The binder covers a largely greasy surface of its target, where methionines, valines, prolines and a tyrosine lie along strands and the loops beside them. The target is the biotin carboxyl carrier protein subunit of acetyl-CoA carboxylase from Eubacteriales, or possibly one domain of it.

Target sequence: MAIPVNSPMVGRLISINVQVGDQVKENDPVAALEAMKMEVKIYSPASGAVKEIKAAPGEVVSPDTVILTLE

Starting design, a 77-residue minibinder: SEIAKVKALLAKYVEILEKKIKAGKLITYKDIRKIFKDAEAKGVPKTPKLQIIFGEFVEYLEALRAAGLIDESDDDD

Computed backbone of the complex, before any changes:
Amino acid sequence: MAIPVNSPMVGRLISINVQVGDQVKENDPVAALEAMKMEVKIYSPASGAVKEIKAAPGEVVSPDTVILTLE
Amino acid sequence: SEIAKVKALLAKYVEILEKKIKAGKLITYKDIRKIFKDAEAKGVPKTPKLQIIFGEFVEYLEALRAAGLIDESDDDD
């Protein structure tokens, strides 16, 4: 039903660059994390509207962590 | 295949780092930054699937850090 956007790797979430209700396109940057002291963008796997934000800046994330969902 | 090309590129990065370690040198954050920028220039982490594969390389880097093979005295903090 909802499409999850997971972190691509282990890191610390820096920012979420979208809000609930925003329209995004496949491969749009939607968030950023820090890994190995480098900023890594998190890209949307699909087009859709942001349904729910499930993680917060400062949080440690991993490939098992859902950052947000799309509908 | 794009996955095979990405895996070959990551193996090349591992080879570069392993050579430096074999020479008795620590890996620096400048080394890591160059690798991240090279990968970005080649479009490697531009989809969720490719980013997951790149994330496995990042875990390798974390293992190097845990083994004391990364120079933590860098000024990029």
């Amino acid at each position: 039903m909802a499409i999850p956007v997971n972190s691509p790797m282990v890191g610390r979430l820096i920012s979420i660059n979208v809000q609930v209700g925003d329209q995004v396109k496949e491969n749009d940057p939607v968030a950023a994390l820090e890994a190995m002291k480098m900023e890594v963008k998190i890209y949307s796997p699909a087009s859709g509207a942001v349904k729910e934000i499930k993680a917060a800046p400062g949080e440690v994330v991993s490939p098992d962590t859902v950052i947000l969902t799309l509908e | 295949s794009e996955i095979a090309k990405v895996k070959a590129l990551l193996a090349k990065y591992v080879e570069i780092l392993e050579k430096k370690i074999k020479a008795g040198k620590l890996i620096t954050y400048k080394d890591i930054r160059k690798i991240f920028k090279d990968a970005e220039a080649k479009g490697v982490p531009k989809t969720p699937k490719l980013q997951i594969i790149f994330g496995e390389f990042v875990e390798y880097l974390e293992a190097l850090r845990a083994a004391g093979l990364i120079d933590e005295s860098d000024d990029d903090d």

Every structure and binding verdict here comes from computation rather than experiment. Target residues are always called such; all others belong to the binder.

At the start, Y29 and I32 of helix 2 join L61, E62 and R65 of helix 3 around target M36. R33 and F36 lie against target M38, V58 meets target M9, Q51 meets target P8 and Y43, and P48 meets target P45. Each candidate is made from the current lead, initially this starting design, and compared with it.

Problem: Is the V58->F, R65->E candidate predicted to bind better than the current lead, worse, or the same?

Solution: Worse, so the lead stays. In helix 3, V58 rests on target M9 and R65 on target M36. Phenylalanine may crowd the first site, and glutamate may be too short for the second, but the candidate cannot be placed reliably enough to tell.

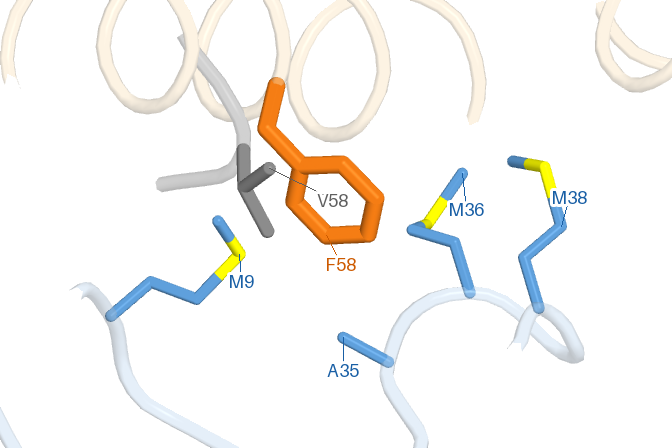
V58->F near target M9, A35, M36 and M38, with the old side chain gray, the new one orange and target residues blue. Throughout, dashed lines are the polar contacts of just the one model drawn; some don't hold up in repeat predictions, and the text doesn't count them.

Problem: Would K46->Q with E59->L be expected to mature affinity?

Solution: No, predicted affinity stays about flat, and neither is kept. Loop residue K46 grazes target N27 and Y43, while glutamine grazes only the tyrosine. Position 59 in helix 3 skims target V10 before and after, so both sites seem peripheral.

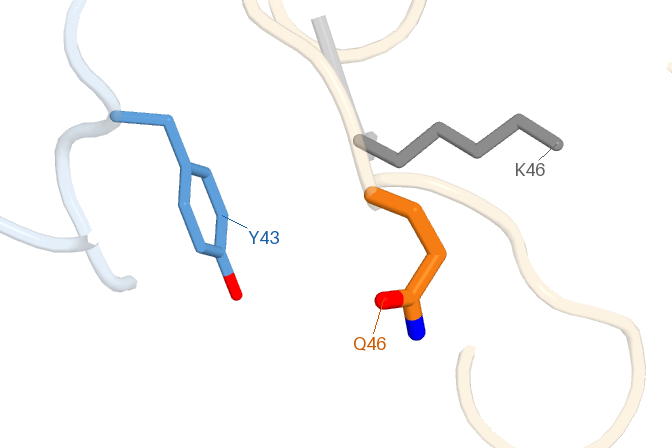
K46->Q beside target Y43.

Problem: True or false: F36->D, P48->S and E72->D together are predicted to favor binding.

Solution: False; they are predicted to disfavor it and are dropped. In the lead, F36 covers target M38 and V40, P48 meets target P45, and loop residue E72 brushes target K37. The new pose is uncertain, but putting a charge where an aromatic ring covers greasy side chains is a plausible cost.

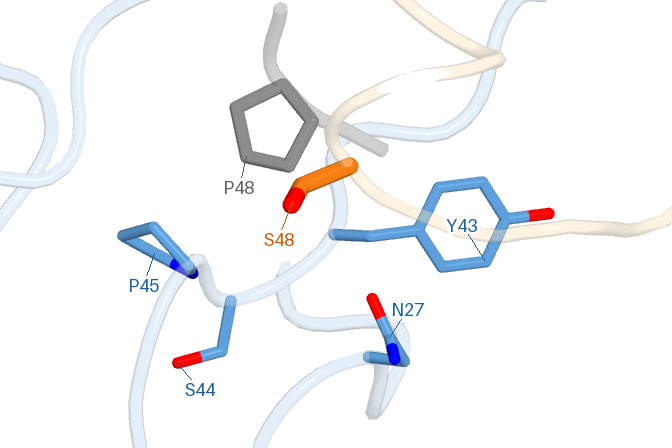
P48->S near target N27, Y43, S44 and P45.

Problem: Do F36->L and D76->E make this a better or a worse binder in the model?

Solution: A worse binder, as modelled, and the lead stands. No dependable pose emerges. Since D76, in the tail, has no lasting target contact in the lead, suspicion falls on position 36: leucine is hydrophobic but may be too small to span target M38 and V40.

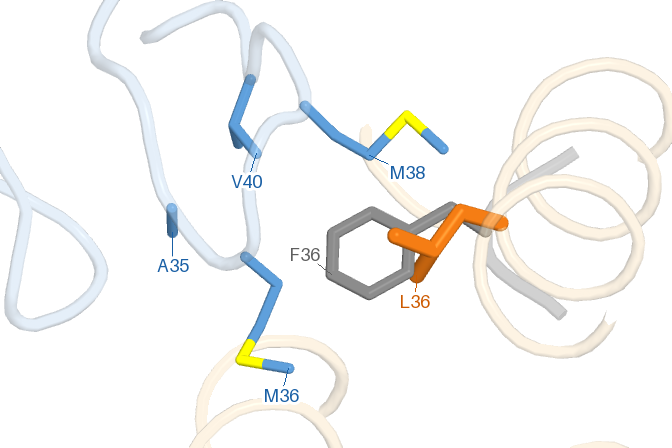
F36->L among target A35, M36, M38 and V40.

Problem: Could P45->Y, G55->A and V58->F give the binder a tighter predicted hold?

Solution: No, a looser hold is predicted, and none is kept. In the lead, loop residue P45 skims target Y43, and G55 in helix 3 skims target P8 and M9. All three replacements add bulk. V58->F again accompanies an unsettled pose, which suggests crowding near target M9 without proving it.

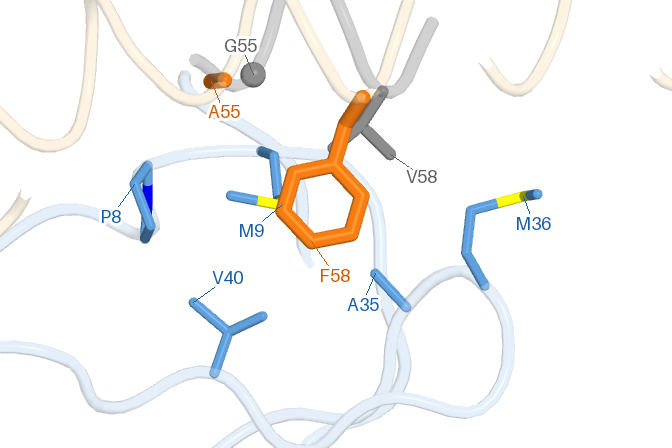
V58->F and G55->A near target P8, M9, A35, M36 and V40.

Problem: With K37->R, P45->L and Q51->L, is predicted binding better, worse, or the same?

Solution: Better, and this becomes the current lead. In helix 3, L51 gives up glutamine's hydrogen bond to the backbone of target K41 but still lies against target P8 and Y43, and I52 now meets that proline too. Position 37 in helix 2 stays out of steady contact, and position 45 still only grazes target Y43. Leucine may suit the two rings better than an amide does, though its effect is not isolated.

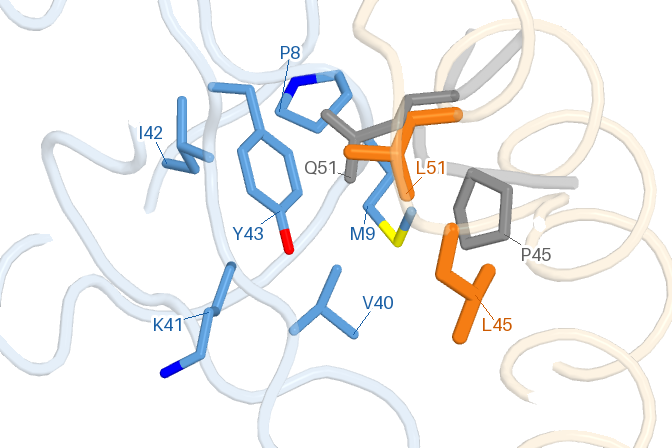
Q51->L and P45->L near target P8, V40, K41 and Y43.

Problem: Would V6->A with L69->K count as affinity-maturing in the model?

Solution: Yes, predicted affinity improves, and both carry forward. Neither position 6 in helix 1 nor loop position 69 steadily touches the target, before or after. E62 gains contact with target V10, so a shift in seating is possible, but no direct contact explains the gain.

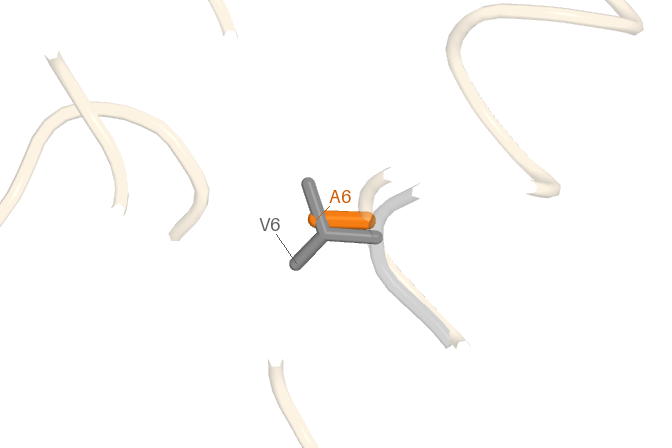
V6->A, with no target residue close enough to draw.

Problem: True or false: I3->P, E59->A and S73->N would be expected to favor binding.

Solution: True, and all three join the current lead. Position 3 in helix 1 and loop position 73 remain without steady contact. Alanine drops the faint touch of E59 on target P63, and E62 loses its packing against target V10. These contacts do not account for the improvement.

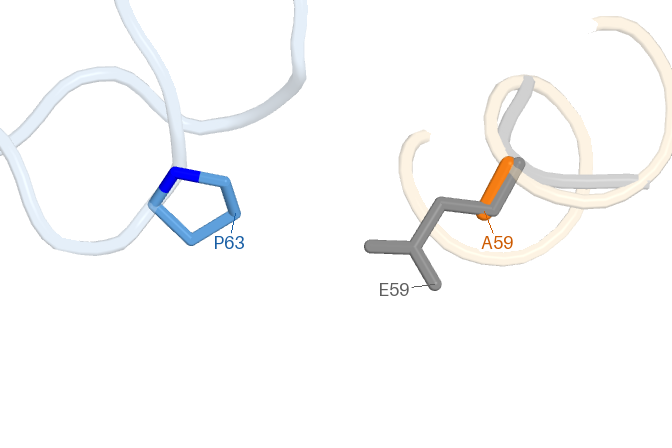
E59->A near target P63.

Problem: Do F36->Y and L51->Q yield a better or a worse predicted binder?

Solution: A far worse one, so the lead holds. Y36 keeps target M38 and V40 and hydrogen-bonds to the backbone of target E39, but lets go of target M36. Q51 regains its bond to the backbone of target K41, while I32 and F54 replace R33 against target M38. The added hydrogen bonds apparently do not repay the cost of burying polar groups.

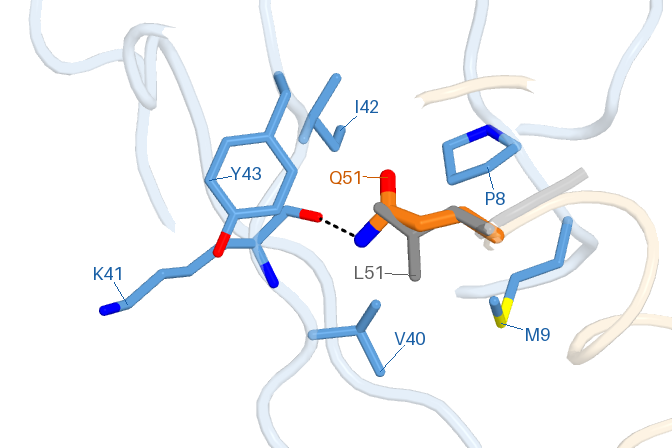
L51->Q near target P8, V40, K41 and Y43.

Problem: Could A23->S, K46->N and E62->L tighten the modelled hold?

Solution: No, the modelled hold stays similar, and the lead is unchanged. L62 keeps target M36 and adds target V10, but R65 loses that methionine, perhaps cancelling the gain. Position 23 in helix 1 has no steady contact, and position 46 still brushes target Y43.

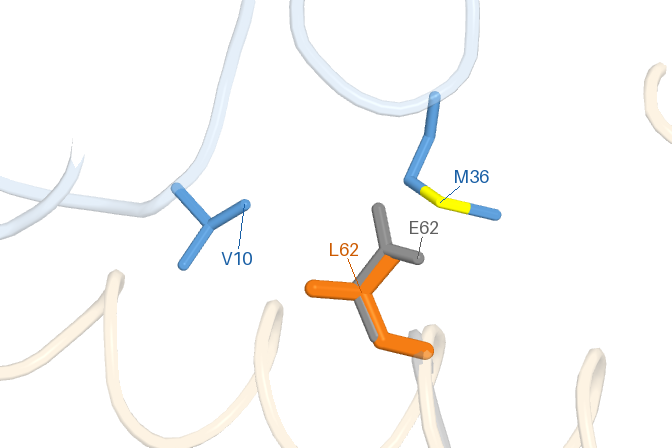
E62->L beside target V10 and M36.

Problem: Is the L45->I, L51->D, R65->I candidate computed to bind better, worse, or the same?

Solution: Far worse, and it is set aside. It has no trustworthy pose. Aspartate would bring charge to where L51 lies against target P8 and Y43, a likely penalty. Isoleucine may also lack the reach of R65 toward target M36, whereas L45 has only a glancing contact to lose.

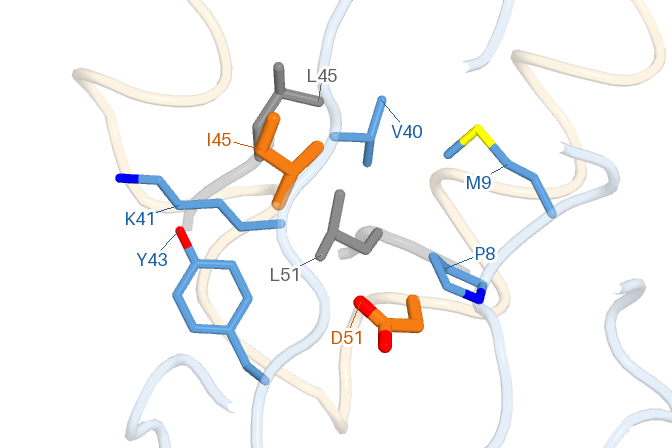
L51->D and L45->I near target P8, V40, K41 and Y43.

Problem: Would F36->Y, L45->F and E62->F be expected to mature affinity?

Solution: No, they sharply erode predicted affinity and are dropped. Y36 holds target M38 and bonds to the backbone of target A35, but loses target M36 and V40. F62 adds target V10, L51 picks up target V40, and F45 merely skims target Y43. Tyrosine's hydroxyl may be drawing the ring out of its greasy seat.

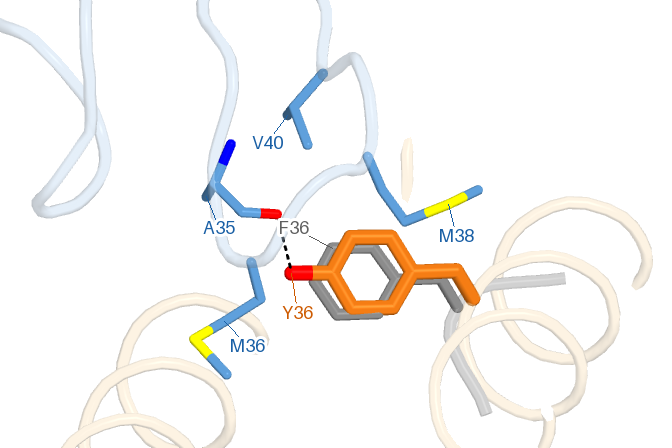
F36->Y among target A35, M36, M38 and V40.

Problem: True or false: I32->M, P48->Y and I70->V are predicted to favor binding.

Solution: False; predicted binding is about unaffected, and the lead stays. Like P48, Y48 meets target Y43 and P45; it adds target N6 and P8, with a hydrogen bond to the asparagine's backbone. T47 gains target N27, and L51 gains target M9. M32 keeps target M36, while loop position 70 loses its faint touch there. A wider footprint need not improve the prediction.

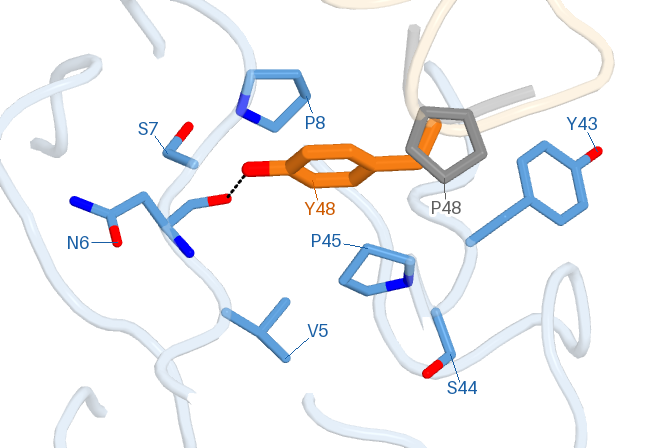
P48->Y near target N6, P8, Y43 and P45.

Problem: Do Y29->F, L45->S and R65->W turn the lead into a better or a worse binder, as modelled?

Solution: A far worse predicted binder, so none is kept. F29 still lies against target M36 and K37, W65 still meets target M36, and S45 still grazes target Y43. The contacts leave this large drop unexplained.

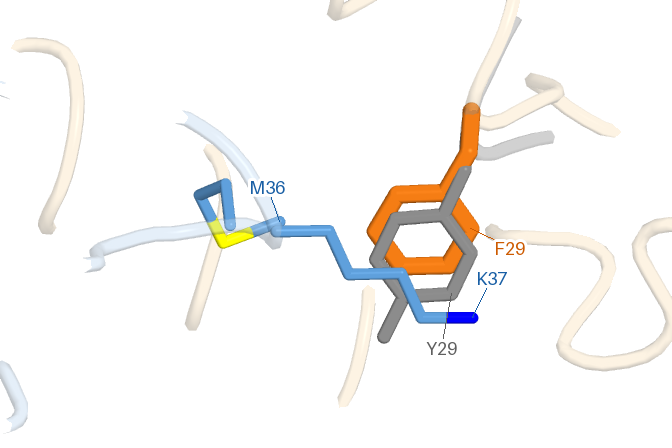
Y29->F beside target M36 and K37.

Problem: Could R33->M, L61->K and E62->R give a tighter predicted hold?

Solution: No, a much looser one is predicted, and the lead remains. R33 ordinarily rests on target M38, and L61 and E62 on target M36. The candidate's placement is unreliable, but new positive charges beside that methionine, with target K37 next door, could be hard to accommodate.

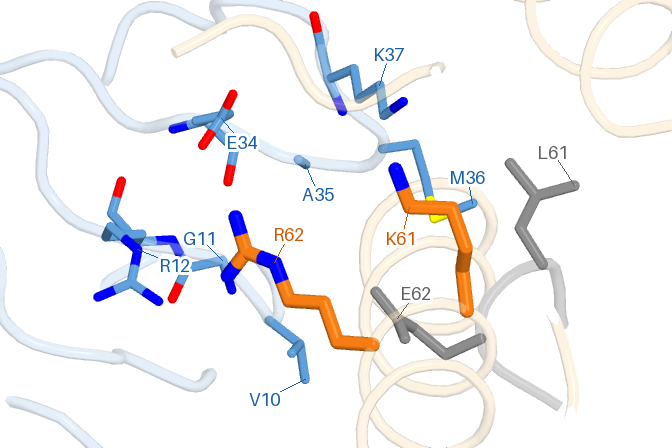
L61->K and E62->R, laid onto the earlier design's pose, near target V10, R12, E34, M36 and K37.

Problem: With Y29->Q, E62->M and I70->Q, is computed binding better, worse, or the same?

Solution: Far worse, and the changes are discarded. No convincing pose is found. Glutamine removes the ring that covers target M36 and K37, a plausible cause. However, E62 also rests on that methionine and I70 brushes it, so the blame cannot be assigned.

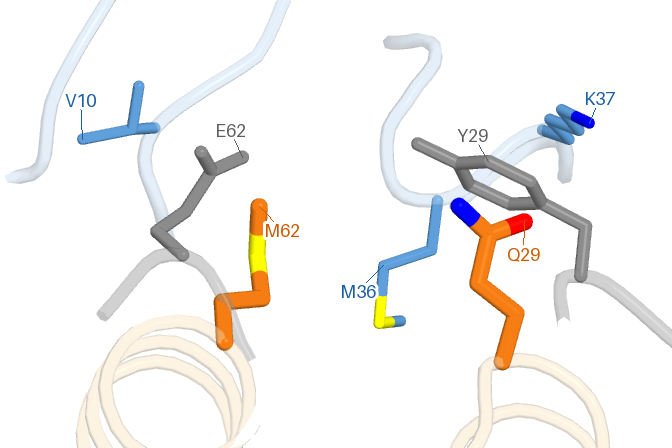
Y29->Q and E62->M near target V10, M36 and K37.

Problem: Would L51->Q, E62->L and R65->E mature the modelled affinity?

Solution: No, they erode modelled affinity, and the lead stands. Q51 again bonds to the backbone of target K41, L62 adds target V10, and E65 loses arginine's contact with target M36. Because E62->L appears earlier in a neutral candidate, the polar residue at 51 and the shorter one at 65 are likelier causes.

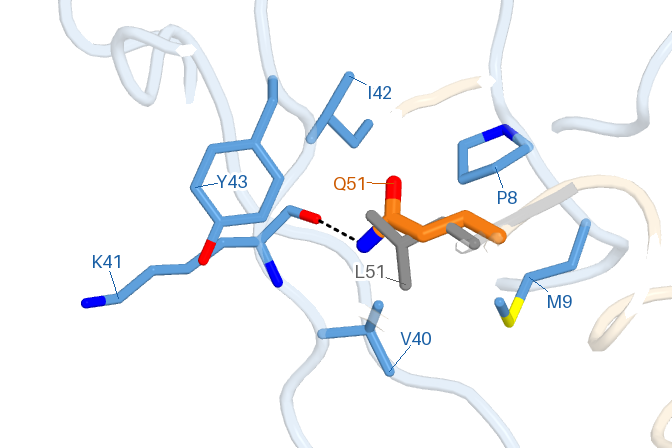
L51->Q beside target P8, M9, K41 and Y43.

Problem: True or false: F36->Y, K46->V and V58->M would be expected to favor binding.

Solution: False; they strongly disfavor predicted binding and are not kept. M58 extends from target M9 to target A35, M36 and M38, and V46 stays marginal. Y36 bonds to the backbone of target E39 but loses target M36 and V40. Elsewhere, I32 replaces R33 on target M38, T47 gains target N27, and I52 leaves target P8. Every F36->Y candidate loses the ring's contact with target M36 and fares far worse, which implicates that change although it never comes alone.

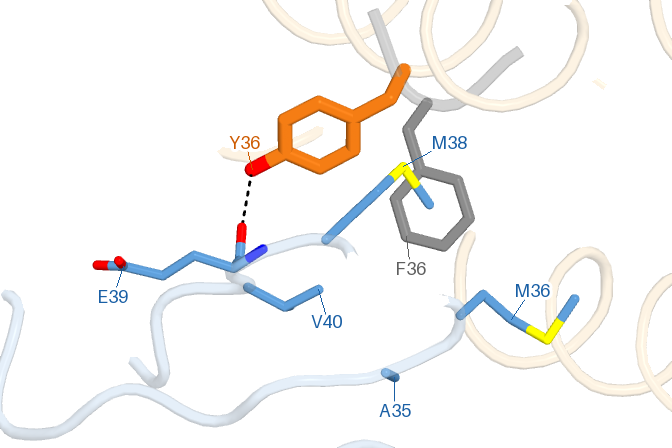
F36->Y among target A35, M36, M38, E39 and V40.

The best design overall carries I3->P, V6->A, K37->R, P45->L, Q51->L, E59->A, L69->K and S73->N. It is predicted to bind far better than the start, with a confidently modelled interface.

Final sequence: SEPAKAKALLAKYVEILEKKIKAGKLITYKDIRKIFRDAEAKGVLKTPKLLIIFGEFVAYLEALRAAGKIDENDDDD

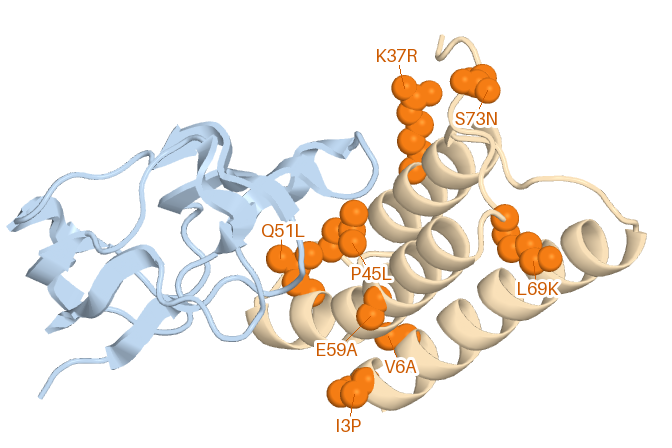
The final complex, with the target pale blue, the binder pale orange and side chains that differ from the start as orange spheres.

For this target, the predictions favor nonpolar packing around its methionines. In helix 2, that means phenylalanine at 36 across target M36, M38 and V40, supported by tyrosine at 29, a hydrophobic residue at 32 and the long side chain of R33. In helix 3, they favor L51 against target P8 and Y43, I52 and P48 alongside, and compact V58 on target M9. L61, E62 and R65 complete the cover of target M36, with leucine apparently tolerated at 62.

The predictions argue against charge at 36, 51 or 61, leucine or tyrosine at 36, extra bulk at 58, and replacing Y29 or R65, though all of this rests on grouped changes. Some gains arise away from the interface without a clear reason. Within it, the predictions favor preserving the hydrophobic fit over adding backbone hydrogen bonds or more contacts.